Interviewer: A phenylalanine sits on a loop of our target, a ketosteroid isomerase homolog from Catalinimonas alkaloidigena, with a nanobody's side chains gathered around it.

The target sequence is: MMELTKKQVVAAEEALIAAMRRNDAEALDPMLHDALIFHTPDGQRVTKAMDLDAHRSGGMVVHTFEVRERHVEIVGDTAVLSFHLNGSASVFGQPMDGQFRYLRVWKWLDRRLQVIGGSFIRIE

The starting nanobody is: QVQLQESGGGLVQAGGSLRLSCAASGNINSDWPMGWYRQAPGKEREFVAGISSGSTSYADSVKGRFTISRDNAKNTVYLQMNSLKPEDTAVYYCAAASPYSFIIYWGQGTQVTVSS

In silico complex, binder last:
């Protein structure tokens, strides 16, 4: 417990992506720190509440969230991840897709890994 | 920061009409899909109508009665609701989705009540 491992961080990240694919806000809630902030490619600041609300809405149906080129750097109780995400979804009944480069920060807090921040940019 | 503000809700008799407006502000333009959802007491939020740059879509329950439209110069989306029924009673929410991310932004909602 002691020292974070890349295996623990990868498992947490995989669980997060799986929960996002399902729009499972209840599973996401404990994985996200209450003070979380992330930035989107369109310049928006998104909080935990906004992120959970987007998943609860029923306005988006995810078809594909595929992660590749994942890199993990561990700094004490904190992990910095960089990865490519290929996403495909329907939003308001219209198809949308894109490719993104994510930066995501996990921190071991309160005896679990929680996302504390991040950003992503659109590649295509 | 994107913000959405609904207006135009109210009380109306069955068979009547209302027009809802949703004013969008912040870094948003006509590329963003926008739509209307509604939530009746004790029910899940449900899709009503959507508009994107090339098309509109409607829930089966409102087709022929409701019309979504958009004024790109004002960044405003409208929902014209005709032939209203008591079953249309709900809080109506405006929504917008960024084409550059999979994030949905919501307004605070406006109450529509249709009396028999």
């Amino acid at each position: 417990m002691m020292e974070l491992t890349k295996k623990q961080v990868v498992a947490a990240e995989e669980a997060l992506i799986a929960a996002m694919r399902r729009n499972d806000a209840e599973a996401l809630d404990p994985m996200l720190h209450d003070a979380l902030i992330f930035h989107t490619p369109d310049g928006q600041r998104v909080t935990k509440a906004m992120d959970l609300d987007a998943h609860r809405s029923g306005g988006m149906v995810v078809h594909t969230f595929e992660v590749r080129e994942r890199h993990v750097e561990i700094v004490g109780d904190t992990a910095v991840l960089s990865f490519h995400l290929n996403g495909s979804a329907s939003v308001f009944g219209q198809p949308m897709d894109g490719q993104f480069r994510y930066l995501r920060v996990w921190k071991w807090l309160d005896r679990r890994l929680q996302v504390i921040g991040g950003s992503f940019i659109r590649i295509e | 920061q994107v913000q959405l503000q609904e207006s135009g809700g109210g009380l109306v008799q069955a068979g009547g009409s209302l027009r809802l407006s949703c004013a969008a502000s912040g870094n948003i333009n006509s590329d963003w899909p926008m739509g209307w959802y509604r939530q009746a007491p004790g029910k899940e939020r449900e899709f009503v109508a959507g508009i994107s740059s090339g098309s509109t879509s409607y829930a089966d329950s409102v087709k022929g009665r409701f019309t979504i439209s958009r004024d790109n110069a004002k960044n405003t989306v409208y929902l014209q609701m005709n032939s209203l029924k008591p079953e249309d009673t709900a809080v109506y929410y405006c929504a917008a989705a960024s084409p550059y991310s999979f994030i949905i932004y919501w307004g605070q909602g406006t109450q529509v009540t249709v009396s028999s």

How do they meet?

Designer: That is target F92, touched by binder P33, Y37 and parts of CDR3. The same CDR reaches hydrophobic strand residues and a polar patch around target D42 and R122. All structures and outcomes here are computed, and none has been checked by experiment. Numbering is sequential along each chain, with no antibody scheme, and each trial modifies the incumbent, the best design so far.

Interviewer: What do W32Y in CDR1 and F102K in CDR3 do?

Designer: Predicted affinity decreases. Originally, W32 rests against target D42, and F102 nestles among target M60, F65, M96 and F100. The variant cannot be placed reliably. Burying a charge in that greasy pocket is a plausible cause, though the substitutions are not separated.

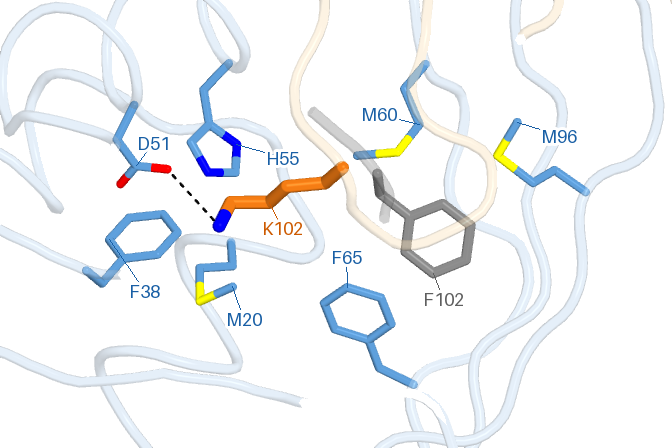
F102K is shown near target M60, F65 and M96, with the old side chain gray, the new one orange and target residues blue. Dashes in these pictures mark polar contacts in a single prediction; a bond that most other predictions lack is treated as absent in the text.

Interviewer: And N27S in CDR1 with F102V?

Designer: This pair underperforms in silico. N27 had donated or accepted a hydrogen bond at the backbone of target D42, but without a trustworthy model of the new complex, its replacement's contacts are unknown. Valine is hydrophobic, yet may be too short for the pocket.

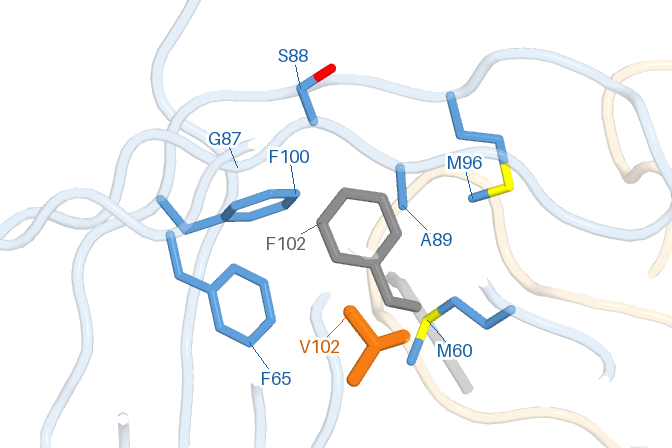
F102V is shown with target M60, F65, M96 and F100.

Interviewer: What if F102V comes with S55T in CDR2?

Designer: Predicted binding is weaker. Threonine keeps serine's hydrogen bond to target Q94, whereas V102 retains only target M60 from the pocket, and binder I104 loses target G59 and M60. That points toward an underfilled pocket.

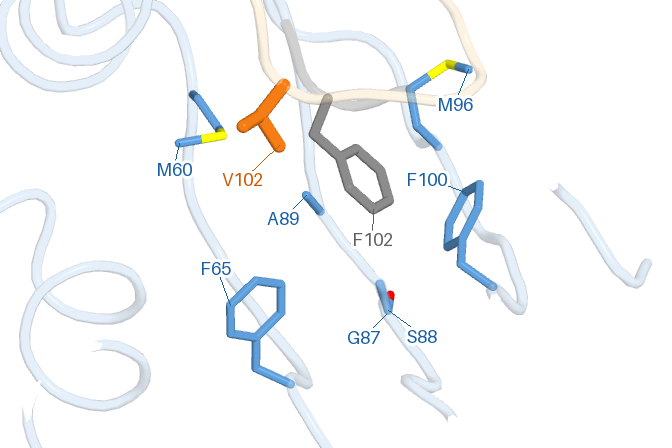
F102V appears among target M60, G87, A89 and M96.

Interviewer: How about P33A in CDR1 and I103F in CDR3?

Designer: Predicted affinity increases, and both enter the incumbent. Alanine touches target F92 as proline did. Where I103 reached only target F38, phenylalanine also meets T40, V46, D51 and A54. The broader ring probably covers this surface between strand and helix better, although P33A may contribute.

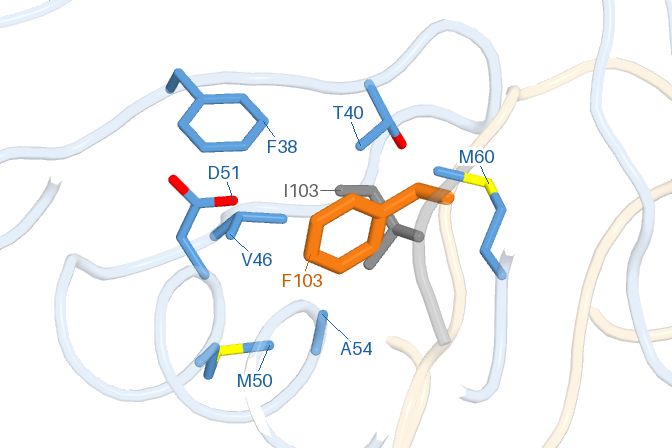
I103F is shown with target F38, T40, V46, D51 and A54.

Interviewer: What happens with F102V and Y105W, both in CDR3?

Designer: The design is predicted to bind far worse. No dependable arrangement replaces the incumbent's, in which F102 fills its pocket and Y105 hydrogen bonds to target T40 while leaning on Q44. Every pairing with V102 has fallen behind, and tryptophan's bulk may add to the cost.

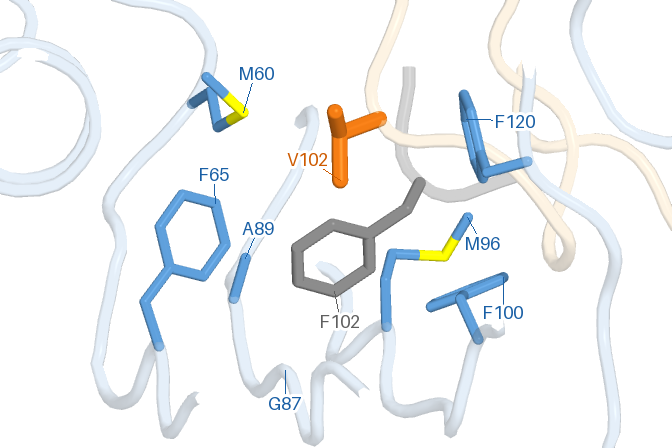
F102V is drawn beside target F65, M96, F100 and F120.

Interviewer: And A33P together with Y100Q in CDR3?

Designer: Predicted binding is about the same, so the incumbent stays. The restored proline only grazes target F92, and glutamine gives up tyrosine's packing and backbone hydrogen bond with target R122. Those contacts appear dispensable, which hints that F103 supplied the earlier gain.

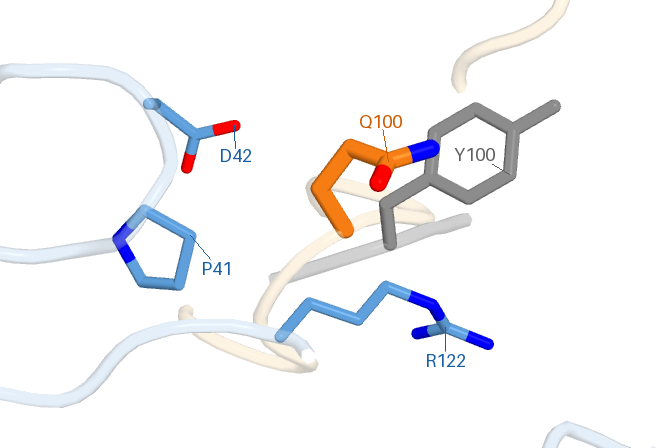
Y100Q is shown with target P41, D42 and R122.

Interviewer: What about S98R and F103Y in CDR3?

Designer: They are predicted to weaken binding. R98 replaces a hydrogen bond to target D42 with a salt bridge, but Y103 touches just target V46 and M50, leaving F38, T40, D51 and A54. The binder's N-terminus also loses its hydrogen bonds to target Q44 and R45. The added hydroxyl may displace the ring, or the long arginine may shift the loop.

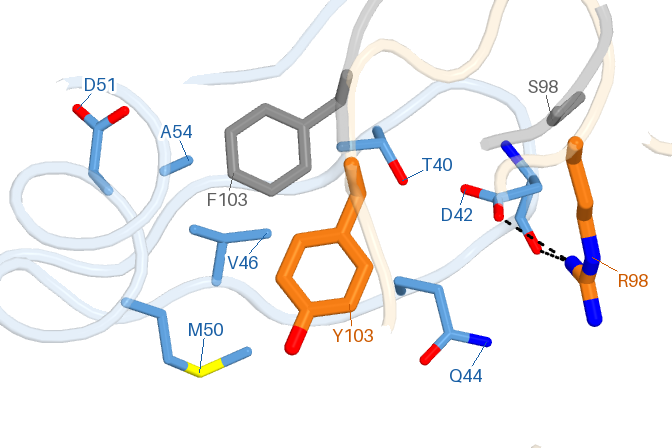
F103Y and S98R appear with target D42, V46, M50 and D51.

Interviewer: How do W32L in CDR1 and A97K in CDR3 fare?

Designer: Predicted affinity decreases sharply. W32 had lain against target D42 and A97 against target V91, and the variant has no credible docking. A long, charged lysine probably fits badly where a methyl group met valine, but losing the tryptophan could matter too.

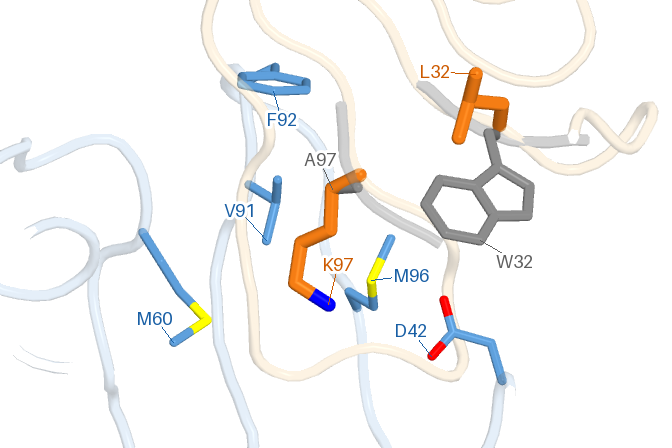
A97K and W32L are shown with target D42, V91 and F92.

Interviewer: And the binder's S57I, in CDR2, with Y105V?

Designer: They perform about level with the incumbent in silico and are not kept. Serine scarcely reached target F92, while isoleucine settles against target Q94. Valine loses tyrosine's hydrogen bond to target T40 and most of its contact with Q44. The changes may offset each other, or both may be minor.

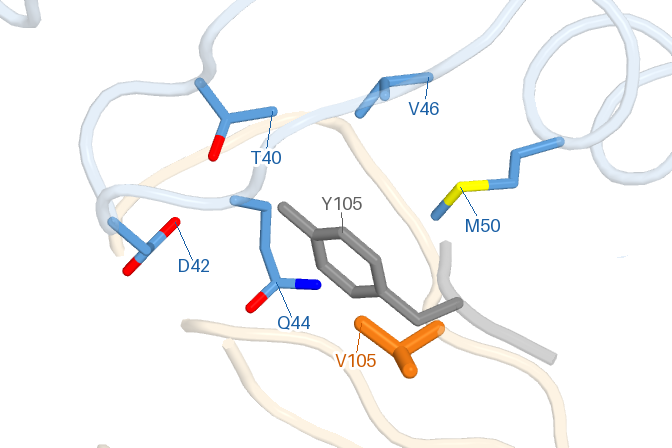
Y105V is drawn with target T40, Q44 and M50.

Interviewer: What comes of F102L and Y105M?

Designer: Predicted affinity hardly moves, leaving the incumbent in place. Leucine covers less of the pocket than phenylalanine but still reaches target G87, M96 and F100, so an aromatic ring seems optional. M105 loses the bond to target T40, keeps Q44 and adds M50.

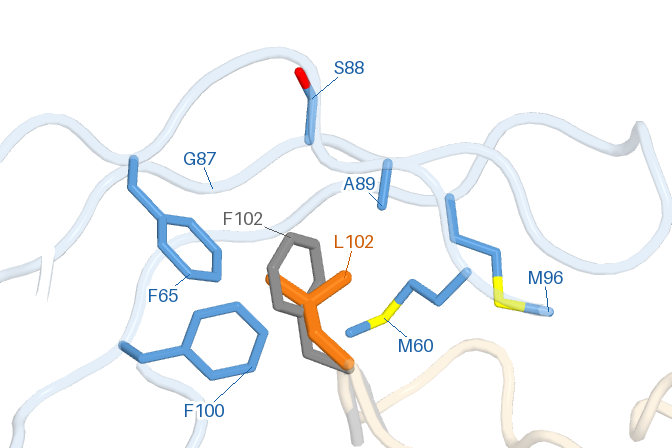
F102L is shown among target F65, G87, M96 and F100.

Interviewer: How about G50S in CDR2 and Y100R?

Designer: This design outperforms the incumbent in silico and replaces it. Glycine had no stable contact, whereas S50 lies against target F92. R100 exchanges tyrosine's contacts with target R122 for a salt bridge to target D42. Either the added packing or the charge pairing could be responsible.

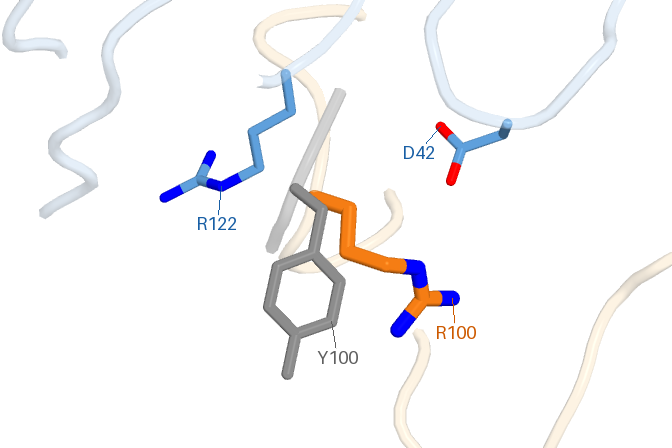
Y100R appears with target D42 and R122.

Interviewer: What do R100D and F102M do?

Designer: Predicted binding is essentially unchanged, and neither is carried forward. Aspartate loses the salt bridge but bonds through its backbone to target R122. Methionine gives up target F65 and A89 while holding the rest of the pocket, including M96 and F100. Tolerating a charge reversal suggests that the salt bridge is not essential.

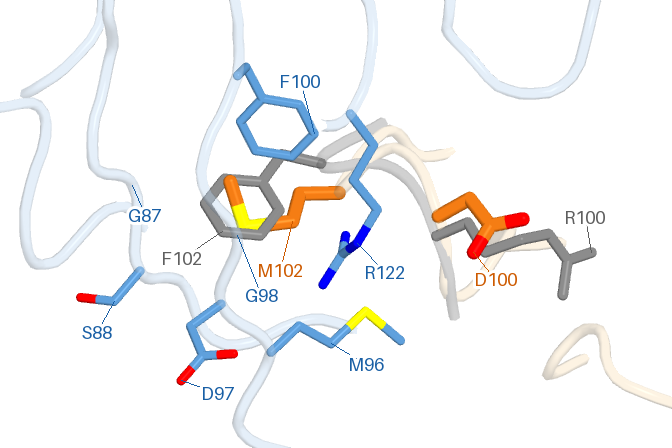
F102M and R100D are shown with target G87, M96, F100 and R122.

Interviewer: And P99M in CDR3 with Y105R?

Designer: That variant is predicted to bind worse. M99 contacts target M96, which proline only brushed. R105 keeps target M50 but loses T40 and Q44, and binder F103 comes away from target F38 and D51. Removing proline's rigidity or adding a charge may unsettle CDR3.

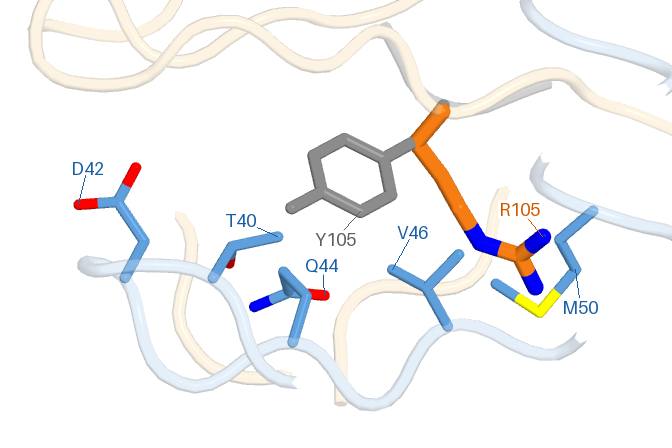
Y105R is drawn beside target T40, Q44 and M50.

Interviewer: What about A96I and R100K, both in CDR3?

Designer: Predicted affinity holds roughly steady, so the incumbent remains. Binder position 96 only skims target F92 with either side chain. Lysine keeps the positive charge without the bridge to target D42, again suggesting that this bridge contributes little.

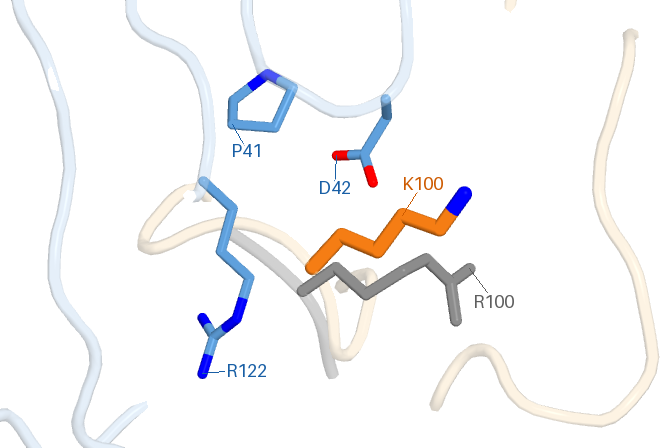
R100K is shown with target P41, D42 and R122.

Interviewer: How do S52Y in CDR2 and I104P in CDR3 fare?

Designer: Predicted binding is much stronger, making this the incumbent. S52 had no lasting contact, while tyrosine lies across target Q94 and M96. Proline keeps isoleucine's contacts with target A54 and F92, dropping G59. Binder S50 gains a hydrogen bond to the backbone of target F92, and binder P99 engages target M96 and R122. Tyrosine plausibly extends the interface while proline stiffens CDR3, but the credit belongs to the pair.

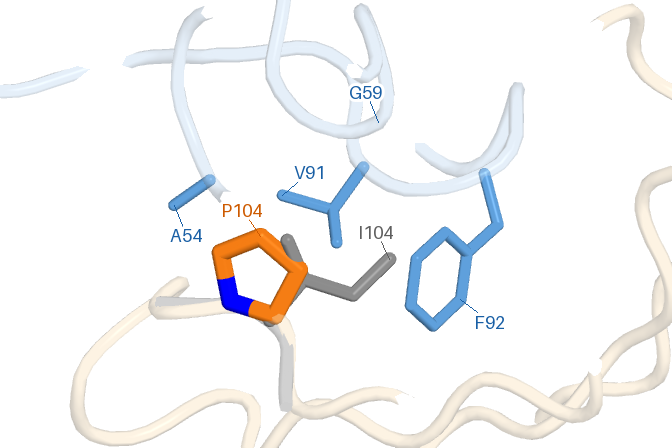
I104P appears with target A54, G59, V91 and F92.

Interviewer: And S50L with R100L?

Designer: They are predicted to weaken binding greatly. L50 still touches target F92 and Q94, but serine's hydrogen bonds to both disappear, and binder A33 loses that phenylalanine. L100 rests on target P41 and D42 without a salt bridge, and binder S98 loses its hydrogen bond to the aspartate. Since position 100 has accepted varied residues, I suspect crowding and lost bonds at 50, though this trial cannot isolate that.

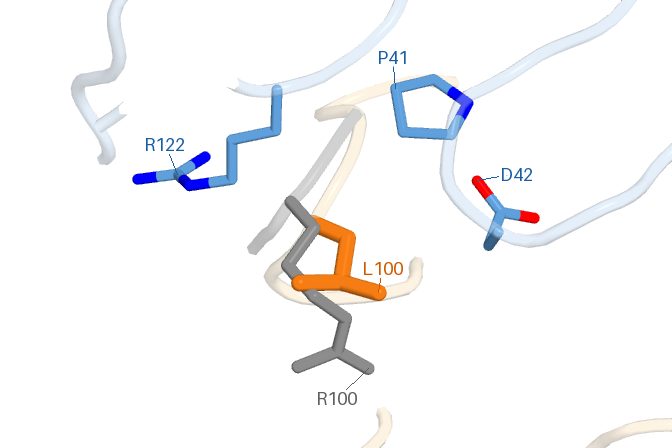
R100L is drawn with target P41, D42 and R122.

Interviewer: What happens with N27S and Y105L?

Designer: There is no clear change in predicted binding, and the incumbent stands. Binder position 27 stays at the fringe of target D42 and Q44. Leucine keeps tyrosine's contact with target Q44 and loses M50, apparently at little cost.

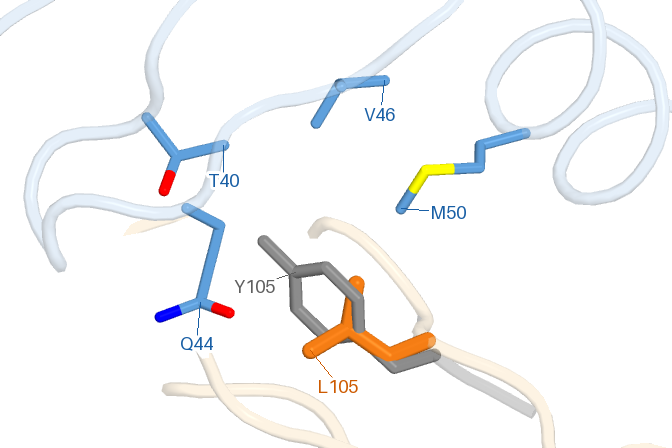
Y105L is shown near target T40, Q44, V46 and M50.

Interviewer: Which design comes out best overall?

Designer: The one carrying P33A, G50S, S52Y, Y100R, I103F and I104P. It is predicted to bind far better than the start, with a confidently modelled interface.

Its sequence is: QVQLQESGGGLVQAGGSLRLSCAASGNINSDWAMGWYRQAPGKEREFVASIYSGSTSYADSVKGRFTISRDNAKNTVYLQMNSLKPEDTAVYYCAAASPRSFFPYWGQGTQVTVSS

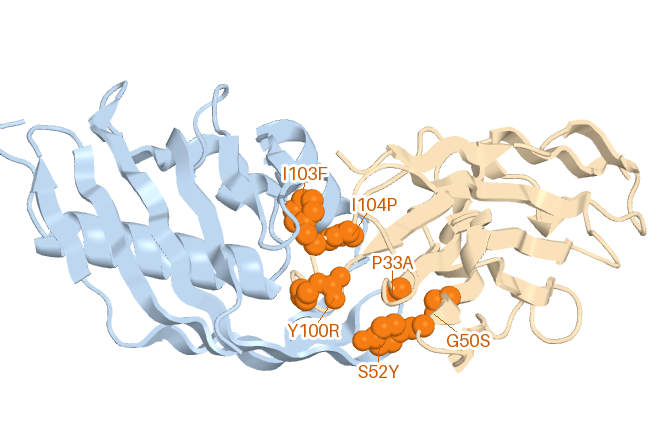
The whole final complex is shown with the target pale blue, the binder pale orange and side chains that differ from the start as orange spheres.

Interviewer: So what does this target want from a binder?

Designer: The predictions favor a hydrophobic center in CDR3. Position 102 suits phenylalanine, with leucine or methionine tolerated, reaching target G87, M96 and F100. Position 103 suits phenylalanine spread over target F38, V46 and A54. Around target F92, they favor compact residues: alanine at 33 and 97, a hydrogen-bonding serine at 50 and proline at 104, with tyrosine at 52 covering target Q94 and M96.

The edges look more forgiving. Binder position 100 accepts varied polar or charged residues, and 105 accepts valine, leucine or methionine in place of tyrosine. The predictions most consistently disfavor valine at 102. Lysine at 97 or 102, leucine at 50, tyrosine at 103 and arginine at 105 also look worth avoiding, though each is judged only alongside another substitution.